Client: My target is a Rieske (2Fe-2S) protein from Bacillota, possibly a single domain of it: MNSDGGAVKLSVYFDSGDKLKVIVVNTGGNQFRAFADECTHGGNELNYDHERRRLRCSSLGRSEFDLEGNVLKGPAKESLRTYPVDKEAGFLVVTLS

My starting design is an 86-residue minibinder: QPRRAPRFITFSDGNEAEVIVEERDPDGTLYVVHERIGSRRYRFHAALRDRDGNLRRLSPAEARRRADENGLRDIAAALEALFAFQ

Backbone model:
């Protein structure tokens, strides 16, 4: 029922004390995408709308992004930052640059 | 989505993992985590802390079977999203 897609959020703390918020999306077909979980307009977290296959800004609910991180609807004007997702021995591995 | 302060668990080999979701069952606590495996590399998997406090890594398939047996819906949902067992 929910095996076709979904999203998981995570927070990464670096030794510097910096924090990175990430949303990992299962786009279907055993394919995954990882994005910075920060809307490029105001920095608010995103929600994944699986039915419409979009990421939406959580605060104002207005900016929308496709599953490549491209802006579909403003006020955001810049694409979401993306991160590589690989499979290693059956595990998902995300590399945060 | 509002977040609680991050929670970490540490395996016996010293590696740390942040807890994505956890649920208790009769035999202990089951986790889905991302484990730091390099300076900027993170691996998603499951872990079990048994009733004696011993923490070990689980394969996603083993963790899913356990979650299903014990009705751990949050764990099952996280595993389905991350691993697409279909």
């Amino acid at each position: 029922m929910n095996s076709d897609g979904g999203a998981v959020k995570l927070s990464v703390y670096f030794d510097s004390g910096d924090k990175l918020k990430v949303i990992v999306v299962n786009t279907g077909g055993n394919q995954f995408r990882a994005f910075a979980d920060e809307c490029t307009h105001g920095g608010n977290e995103l929600n994944y709308d699986h039915e419409r296959r979009r990421l939406r800004c959580s605060s104002l609910g207005r900016s929308e992004f496709d599953l490549e991180g491209n802006v579909l609807k403003g006020p955001a004007k810049e694409s979401l930052r993306t991160y590589p997702v690989d499979k290693e021995a059956g595990f998902l591995v995300v590399t945060l640059s | 989505q509002p977040r609680r302060a991050p929670r970490f668990i540490t395996f016996s080999d010293g590696n740390e993992a942040e807890v994505i979701v956890e649920e208790r069952d009769p035999d202990g606590t089951l986790y889905v985590v991302h484990e730091r495996i390099g300076s900027r590399r993170y691996r998603f998997h499951a872990a079990l802390r048994d009733r004696d406090g011993n923490l070990r890594r689980l394969s996603p398939a083993e963790a899913r079977r356990r979650a299903d047996e014990n009705g751990l819906r949050d764990i099952a949902a996280a595993l389905e999203a991350l691993f697409a067992f279909q």

How does it sit on the target?

Consultant: It has no reliably predicted placement. Structures and binding outcomes here all come from scoring computer-generated interfaces, not from measurement.

Client: All substitutions are in the binder. Is leucine 82 to isoleucine, in helix 2, worse at binding than the running best, our starting design?

Consultant: No, they're predicted to be comparable. The side chain only changes its branching, and the binder's position stays uncertain.

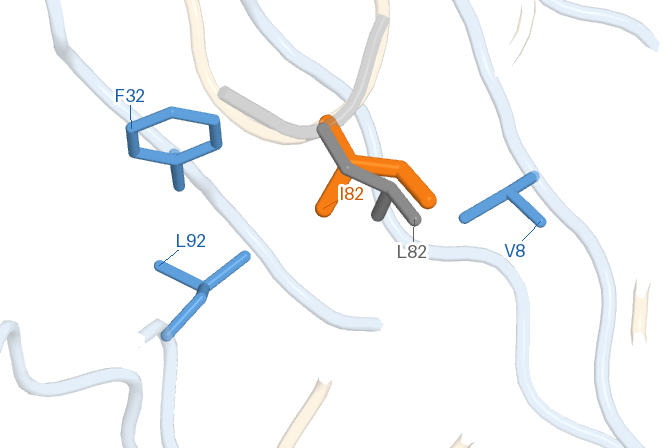
Leucine 82 to isoleucine near target Val8, Phe32 and Leu92, with the old side chain gray, the new one orange and target residues blue. Throughout, dashed lines are the polar contacts of just the one model drawn; the text follows the consensus of the predictions, so the two can differ.

Client: How would you sort glutamate 18 to histidine, arginine 41 to asparagine and phenylalanine 83 to glutamine: stronger binder, weaker binder or no change?

Consultant: Weaker, by prediction. They sit in strand 2, strand 4 and a loop, but neither design docks convincingly, so contacts can't explain the drop.

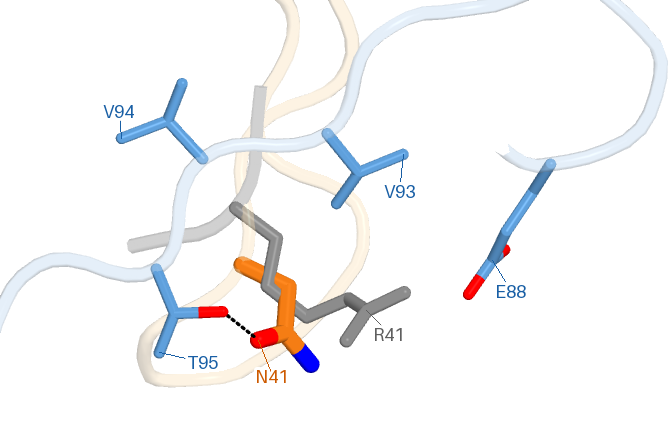
Arginine 41 to asparagine, with target Glu88, Val93, Val94 and Thr95.

Client: Can glutamate 80 to asparagine, in helix 2, be regarded as beneficial?

Consultant: No, it looks inconsequential in the model. Asn80's backbone hydrogen-bonds to target Ser3, but that isn't enough to displace the starting design.

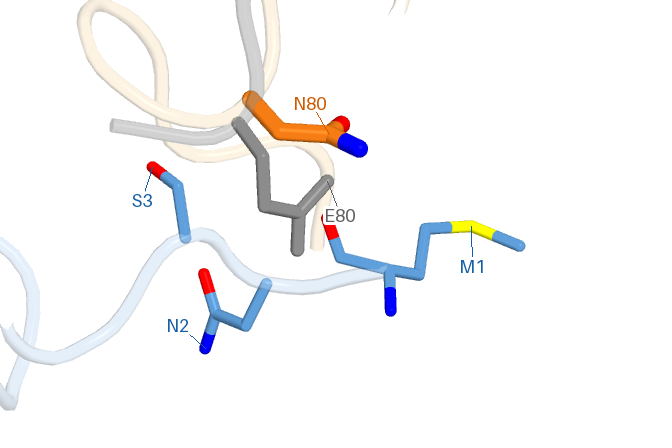
Glutamate 80 to asparagine, with target Met1, Asn2 and Ser3.

Client: Is binding worse with isoleucine 20 to phenylalanine, arginine 41 to tyrosine and arginine 43 to phenylalanine?

Consultant: Yes, it's predicted to be worse. Strands 2 and 4 gain aromatic rings and lose positive charge, yet no dependable interface appears to tell us why that hurts.

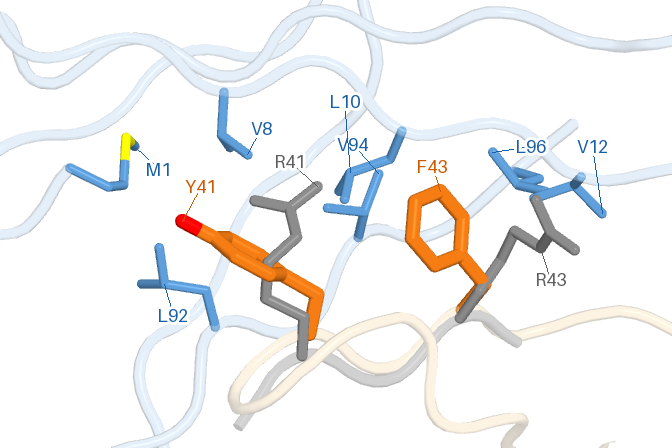
Arginine 43 to phenylalanine and arginine 41 to tyrosine, old binder overlaid on the new pose, with target Val12, Leu92 and Val94 among others.

Client: Where do proline 6 to arginine, arginine 41 to lysine and phenylalanine 44 to methionine fall: stronger, weaker or unchanged?

Consultant: Unchanged, as computed. A loop loses its rigid proline, while strand 4 keeps its charge at 41 and a hydrophobic residue at 44. Placement remains unresolved.

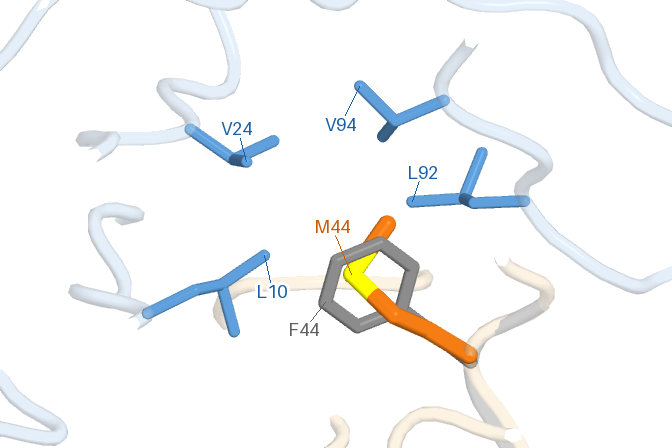
Phenylalanine 44 to methionine, with target Leu10, Val24, Leu92 and Val94.

Client: Does arginine 3 to histidine help engage the target?

Consultant: No, the predicted effect is negligible. Trimming charge from this N-terminal loop leaves the binder without a settled site.

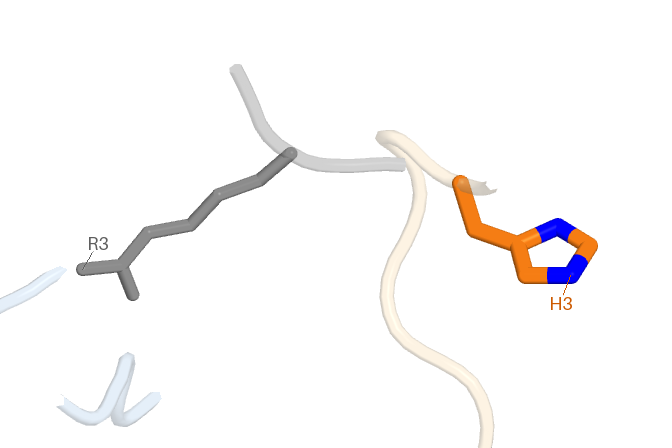
Arginine 3 to histidine, old binder overlaid on the new pose, with no target residue close enough to draw.

Client: Is the candidate with glutamate 80 to alanine and alanine 81 to asparagine a worse binder?

Consultant: No, it's modelled as comparable. Removing an acid and adding an amide in helix 2 yields no trustworthy docking, so we stay with the start.

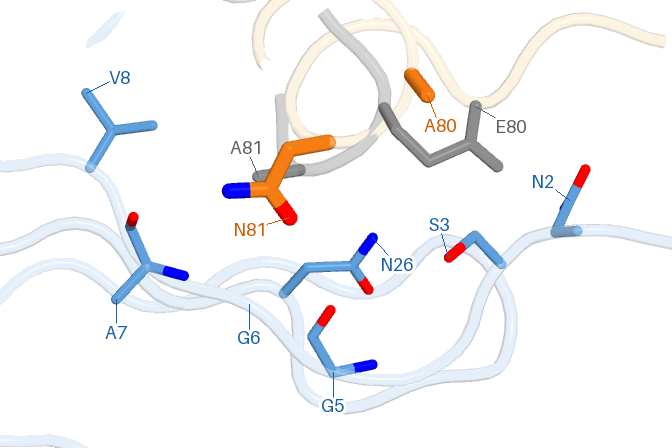
Alanine 81 to asparagine and glutamate 80 to alanine, with target Gly6, Ala7, Val8 and Asn26 among others.

Client: Which bin takes glutamate 80 to lysine?

Consultant: No predicted change. Even reversing the charge at this helix position fails to anchor the binder.

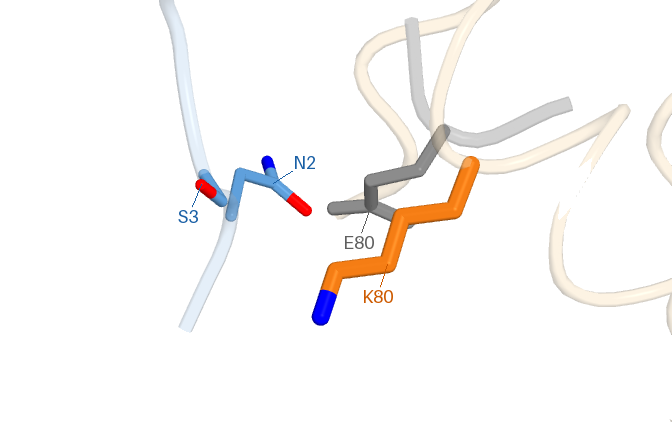
Glutamate 80 to lysine, with target Asn2 and Ser3.

Client: Are tyrosine 42 to isoleucine and glutamate 80 to arginine beneficial together?

Consultant: Yes, the predicted gain is large, and this becomes the running best. The binder now has a defined position. Ile42, in strand 4, rests against target Val12 and Leu96 and forms a backbone-to-backbone hydrogen bond with target Val94, as paired strands do. Arg80 only grazes target Asn26.

Isoleucine favors strands and may fit that hydrophobic patch better than the bulkier, hydroxyl-tipped tyrosine. The contacts point toward position 42, but neither substitution is tested alone.

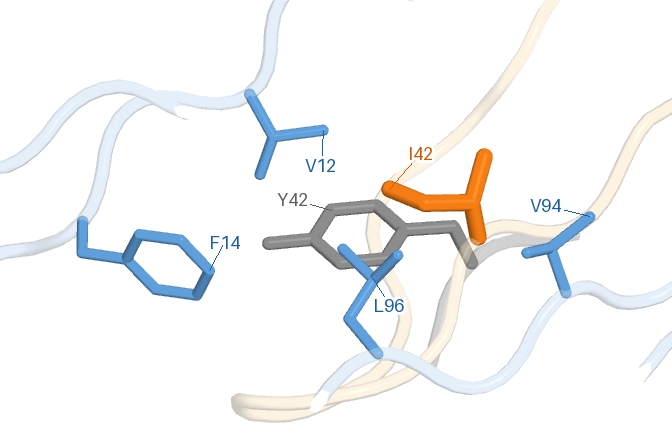
Tyrosine 42 to isoleucine, with target Val12, Phe14, Val94 and Leu96.

Client: Do arginine 3 to glutamine, arginine 43 to valine and phenylalanine 83 to leucine bind worse than that running best?

Consultant: No, the predictions are comparable, so they aren't kept. Position 3 has no lasting contact either way. On strand 4, Val43 lies against target Phe91 and Val93 just as Arg43 does, suggesting that arginine's hydrocarbon stem matters more there than its charge. Loop residue 83 trades glancing contacts with target Phe32, Gly90 and Leu92 for a backbone hydrogen bond to target Lys87.

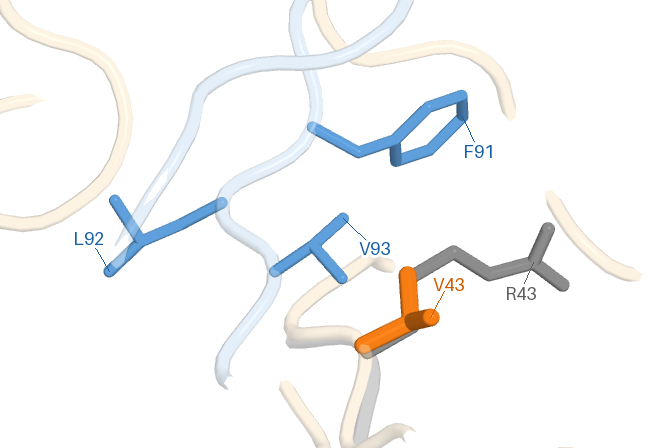
Arginine 43 to valine, with target Phe91, Leu92 and Val93.

Client: How do you classify isoleucine 20 to valine, arginine 41 to glutamate and isoleucine 42 to phenylalanine?

Consultant: As a far weaker predicted binder. The defined docking disappears. Arg41 in the running best forms a salt bridge with target Glu88 and leans on target Val93; glutamate would set acid against acid. Phe42 puts a ring back where isoleucine fits between target Val12 and Leu96. Either could be responsible, and although Ile20 has no consistent target contact, its substitution can't be cleared.

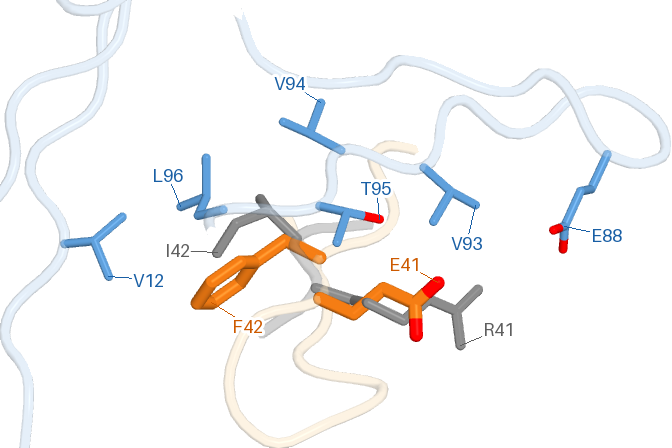
Isoleucine 42 to phenylalanine and arginine 41 to glutamate, with target Val12, Glu88, Val94 and Leu96 among others.

Client: Can arginine 36 to histidine, in strand 3, be counted as beneficial?

Consultant: Yes, it's predicted to improve binding, and it becomes the running best. His36 keeps arginine's hydrogen bond to the target's Tyr13 backbone and its contact with Phe14, while giving up Val12. The binder also shifts, bringing its Pro6 and Glu18 onto target Tyr13 and its Ile20 onto target Leu10. The shorter side chain plausibly lets it settle closer, so the benefit seems to arise elsewhere in the interface.

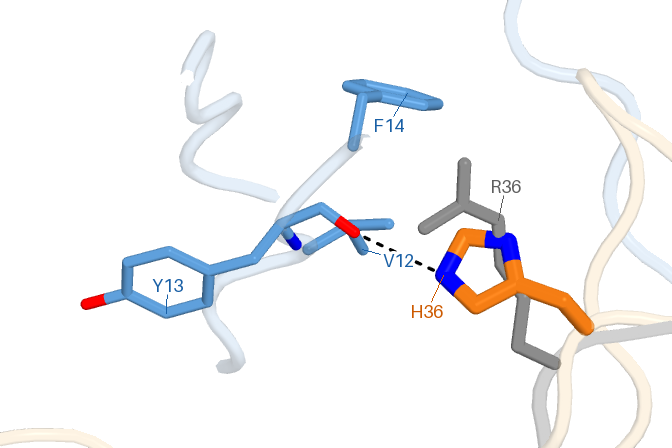
Arginine 36 to histidine, with target Val12, Tyr13 and Phe14.

Client: Is binding worse with histidine 36 to phenylalanine, isoleucine 42 to proline and phenylalanine 44 to isoleucine?

Consultant: Yes, far worse in the prediction. No credible placement survives. In the running best, the backbones of Ile42 and Phe44 pair with target Val94 and Leu92, and Phe44's ring covers target Leu10, Leu92 and Val94. Proline lacks an amide hydrogen and distorts strands, making it a natural suspect. But Phe36 also lacks histidine's hydrogen-bonding nitrogens, and Ile44 changes the packing shape, so blame can't be assigned.

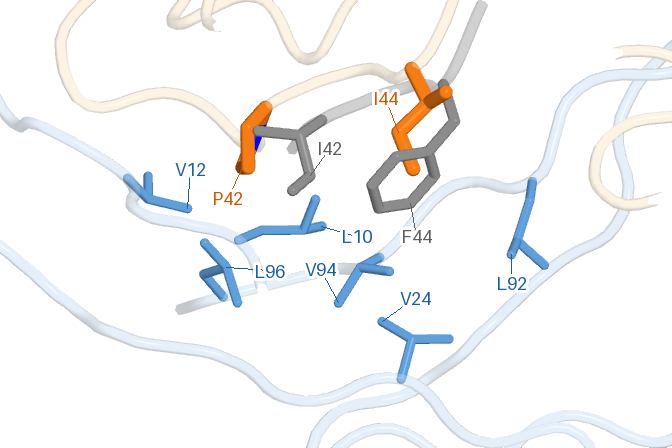
Isoleucine 42 to proline and phenylalanine 44 to isoleucine, with target Leu10, Val12, Leu92 and Val94 among others.

Client: Stronger, weaker or no change for isoleucine 42 to glutamate with alanine 84 to serine?

Consultant: Weaker, the model says. Glu42 retains the backbone bond to target Val94 and the contact with Val12, but loses packing against Val94 and Leu96. Binder Ile20 leaves target Leu10, and His36 lets go of target Tyr13 and Phe14. Loop residue Ser84 adds a hydrogen bond to target Asn30, which alanine already touches, and binder Arg40 reaches target Ser97. Those gains apparently can't offset the losses, which probably stem from placing a charge on a hydrophobic patch.

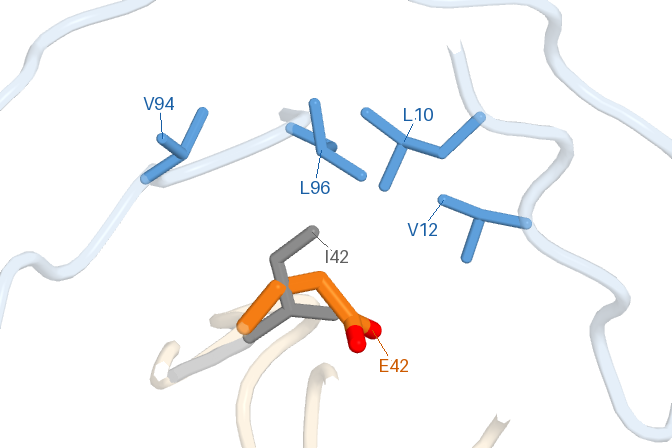
Isoleucine 42 to glutamate, with target Leu10, Val12, Val94 and Leu96.

Client: Would phenylalanine 8 to serine, phenylalanine 44 to leucine and leucine 82 to isoleucine benefit engagement?

Consultant: Yes, greatly, by prediction, and all three carry forward in the new running best. Position 8, in strand 1, makes no persistent target contact before or after. Leu44 keeps the backbone bond to target Leu92 and the packing with Leu10 and Leu92, dropping Val94. Leu82's packing against target Val8 and Val24 gives way to Ile82's light touches on Val8, Phe32 and Leu92.

Elsewhere, binder Ile20 gains target Val8, and binder Pro60 and Phe83 gain target Phe91, though His36 loses target Phe14. Less bulk may allow a snugger overall fit, but no single substitution can take the credit. Ile82 alone is neutral only in the undocked starting design, which says little here.

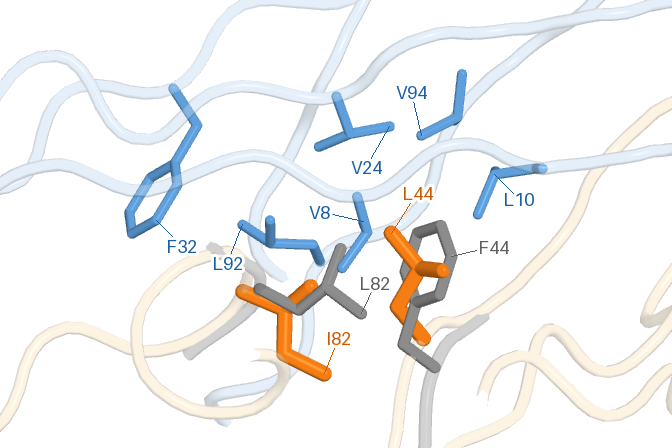
Phenylalanine 44 to leucine and leucine 82 to isoleucine, with target Val8, Leu10, Phe32 and Leu92 among others.

Client: Is the candidate with arginine 41 to glycine, leucine 44 to isoleucine and arginine 80 to leucine worse than the running best?

Consultant: Yes, its computed binding is much worse. Gly41 forfeits the salt bridge to target Glu88 and the packing on Thr95, merely brushing Val94; glycine also tends to loosen strands. Ile44 still pairs with and touches target Leu92 but no longer reaches Leu10, perhaps because it branches nearer the backbone. Leu80 exchanges a backbone hydrogen bond to target Asn26 for contact with Ser3.

Binder Ile37 and Ala81 lose target Val93 and Val8. Binder Pro60 slides from target Phe91 to Gly90, and Ile82 presses more firmly on target Val8 and Leu92, evidently without compensating.

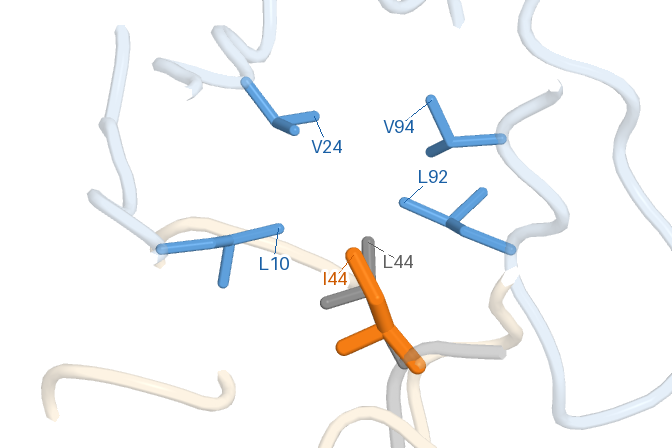
Leucine 44 to isoleucine, with target Leu10, Val24, Leu92 and Val94.

Client: Which design is best overall?

Consultant: The one combining Ser8, His36, Ile42, Leu44, Arg80 and Ile82. Its interface is confidently modelled, and its predicted binding far exceeds the start's: QPRRAPRSITFSDGNEAEVIVEERDPDGTLYVVHEHIGSRRIRLHAALRDRDGNLRRLSPAEARRRADENGLRDIAAALRAIFAFQ

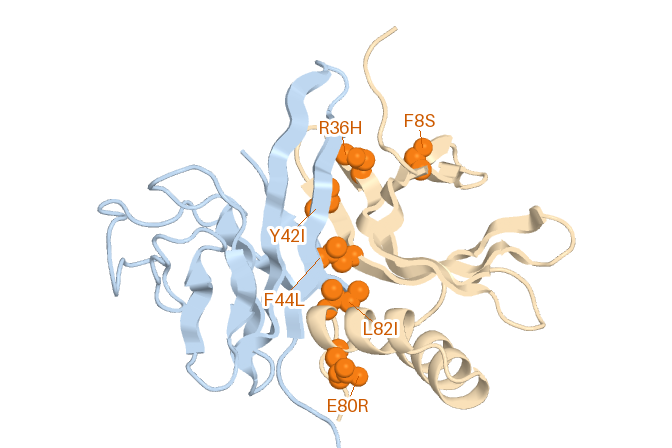
The whole final complex, target pale blue and binder pale orange, with side chains that differ from the start as orange spheres.

Client: So what does this target want from a binder?

Consultant: The predictions favor a strand paired along the target's C-terminal stretch, with binder residues 40, 42 and 44 bonding backbone to backbone with target Leu96, Val94 and Leu92. On one face, they favor aliphatic side chains: isoleucine at 42 against target Val12, Val94 and Leu96, and leucine at 44 against target Leu10 and Leu92. On the other, they favor a positive residue at 41 for target Glu88, and hydrocarbon at 43 for target Phe91 and Val93, supplied by arginine or valine.

Around that core, histidine is preferred to arginine at 36. Binder Pro6 and Glu18 cover target Tyr13, Ile20 covers target Val8 and Leu10, His34 hydrogen-bonds to the target's Ser11 backbone, and Pro60 and Phe83 meet target Phe91.

The predictions argue against proline, an acid or an aromatic ring at 42, glutamate or glycine at 41, and isoleucine at 44. Each appears alongside other substitutions, so these cautions are inferences from contacts and chemistry.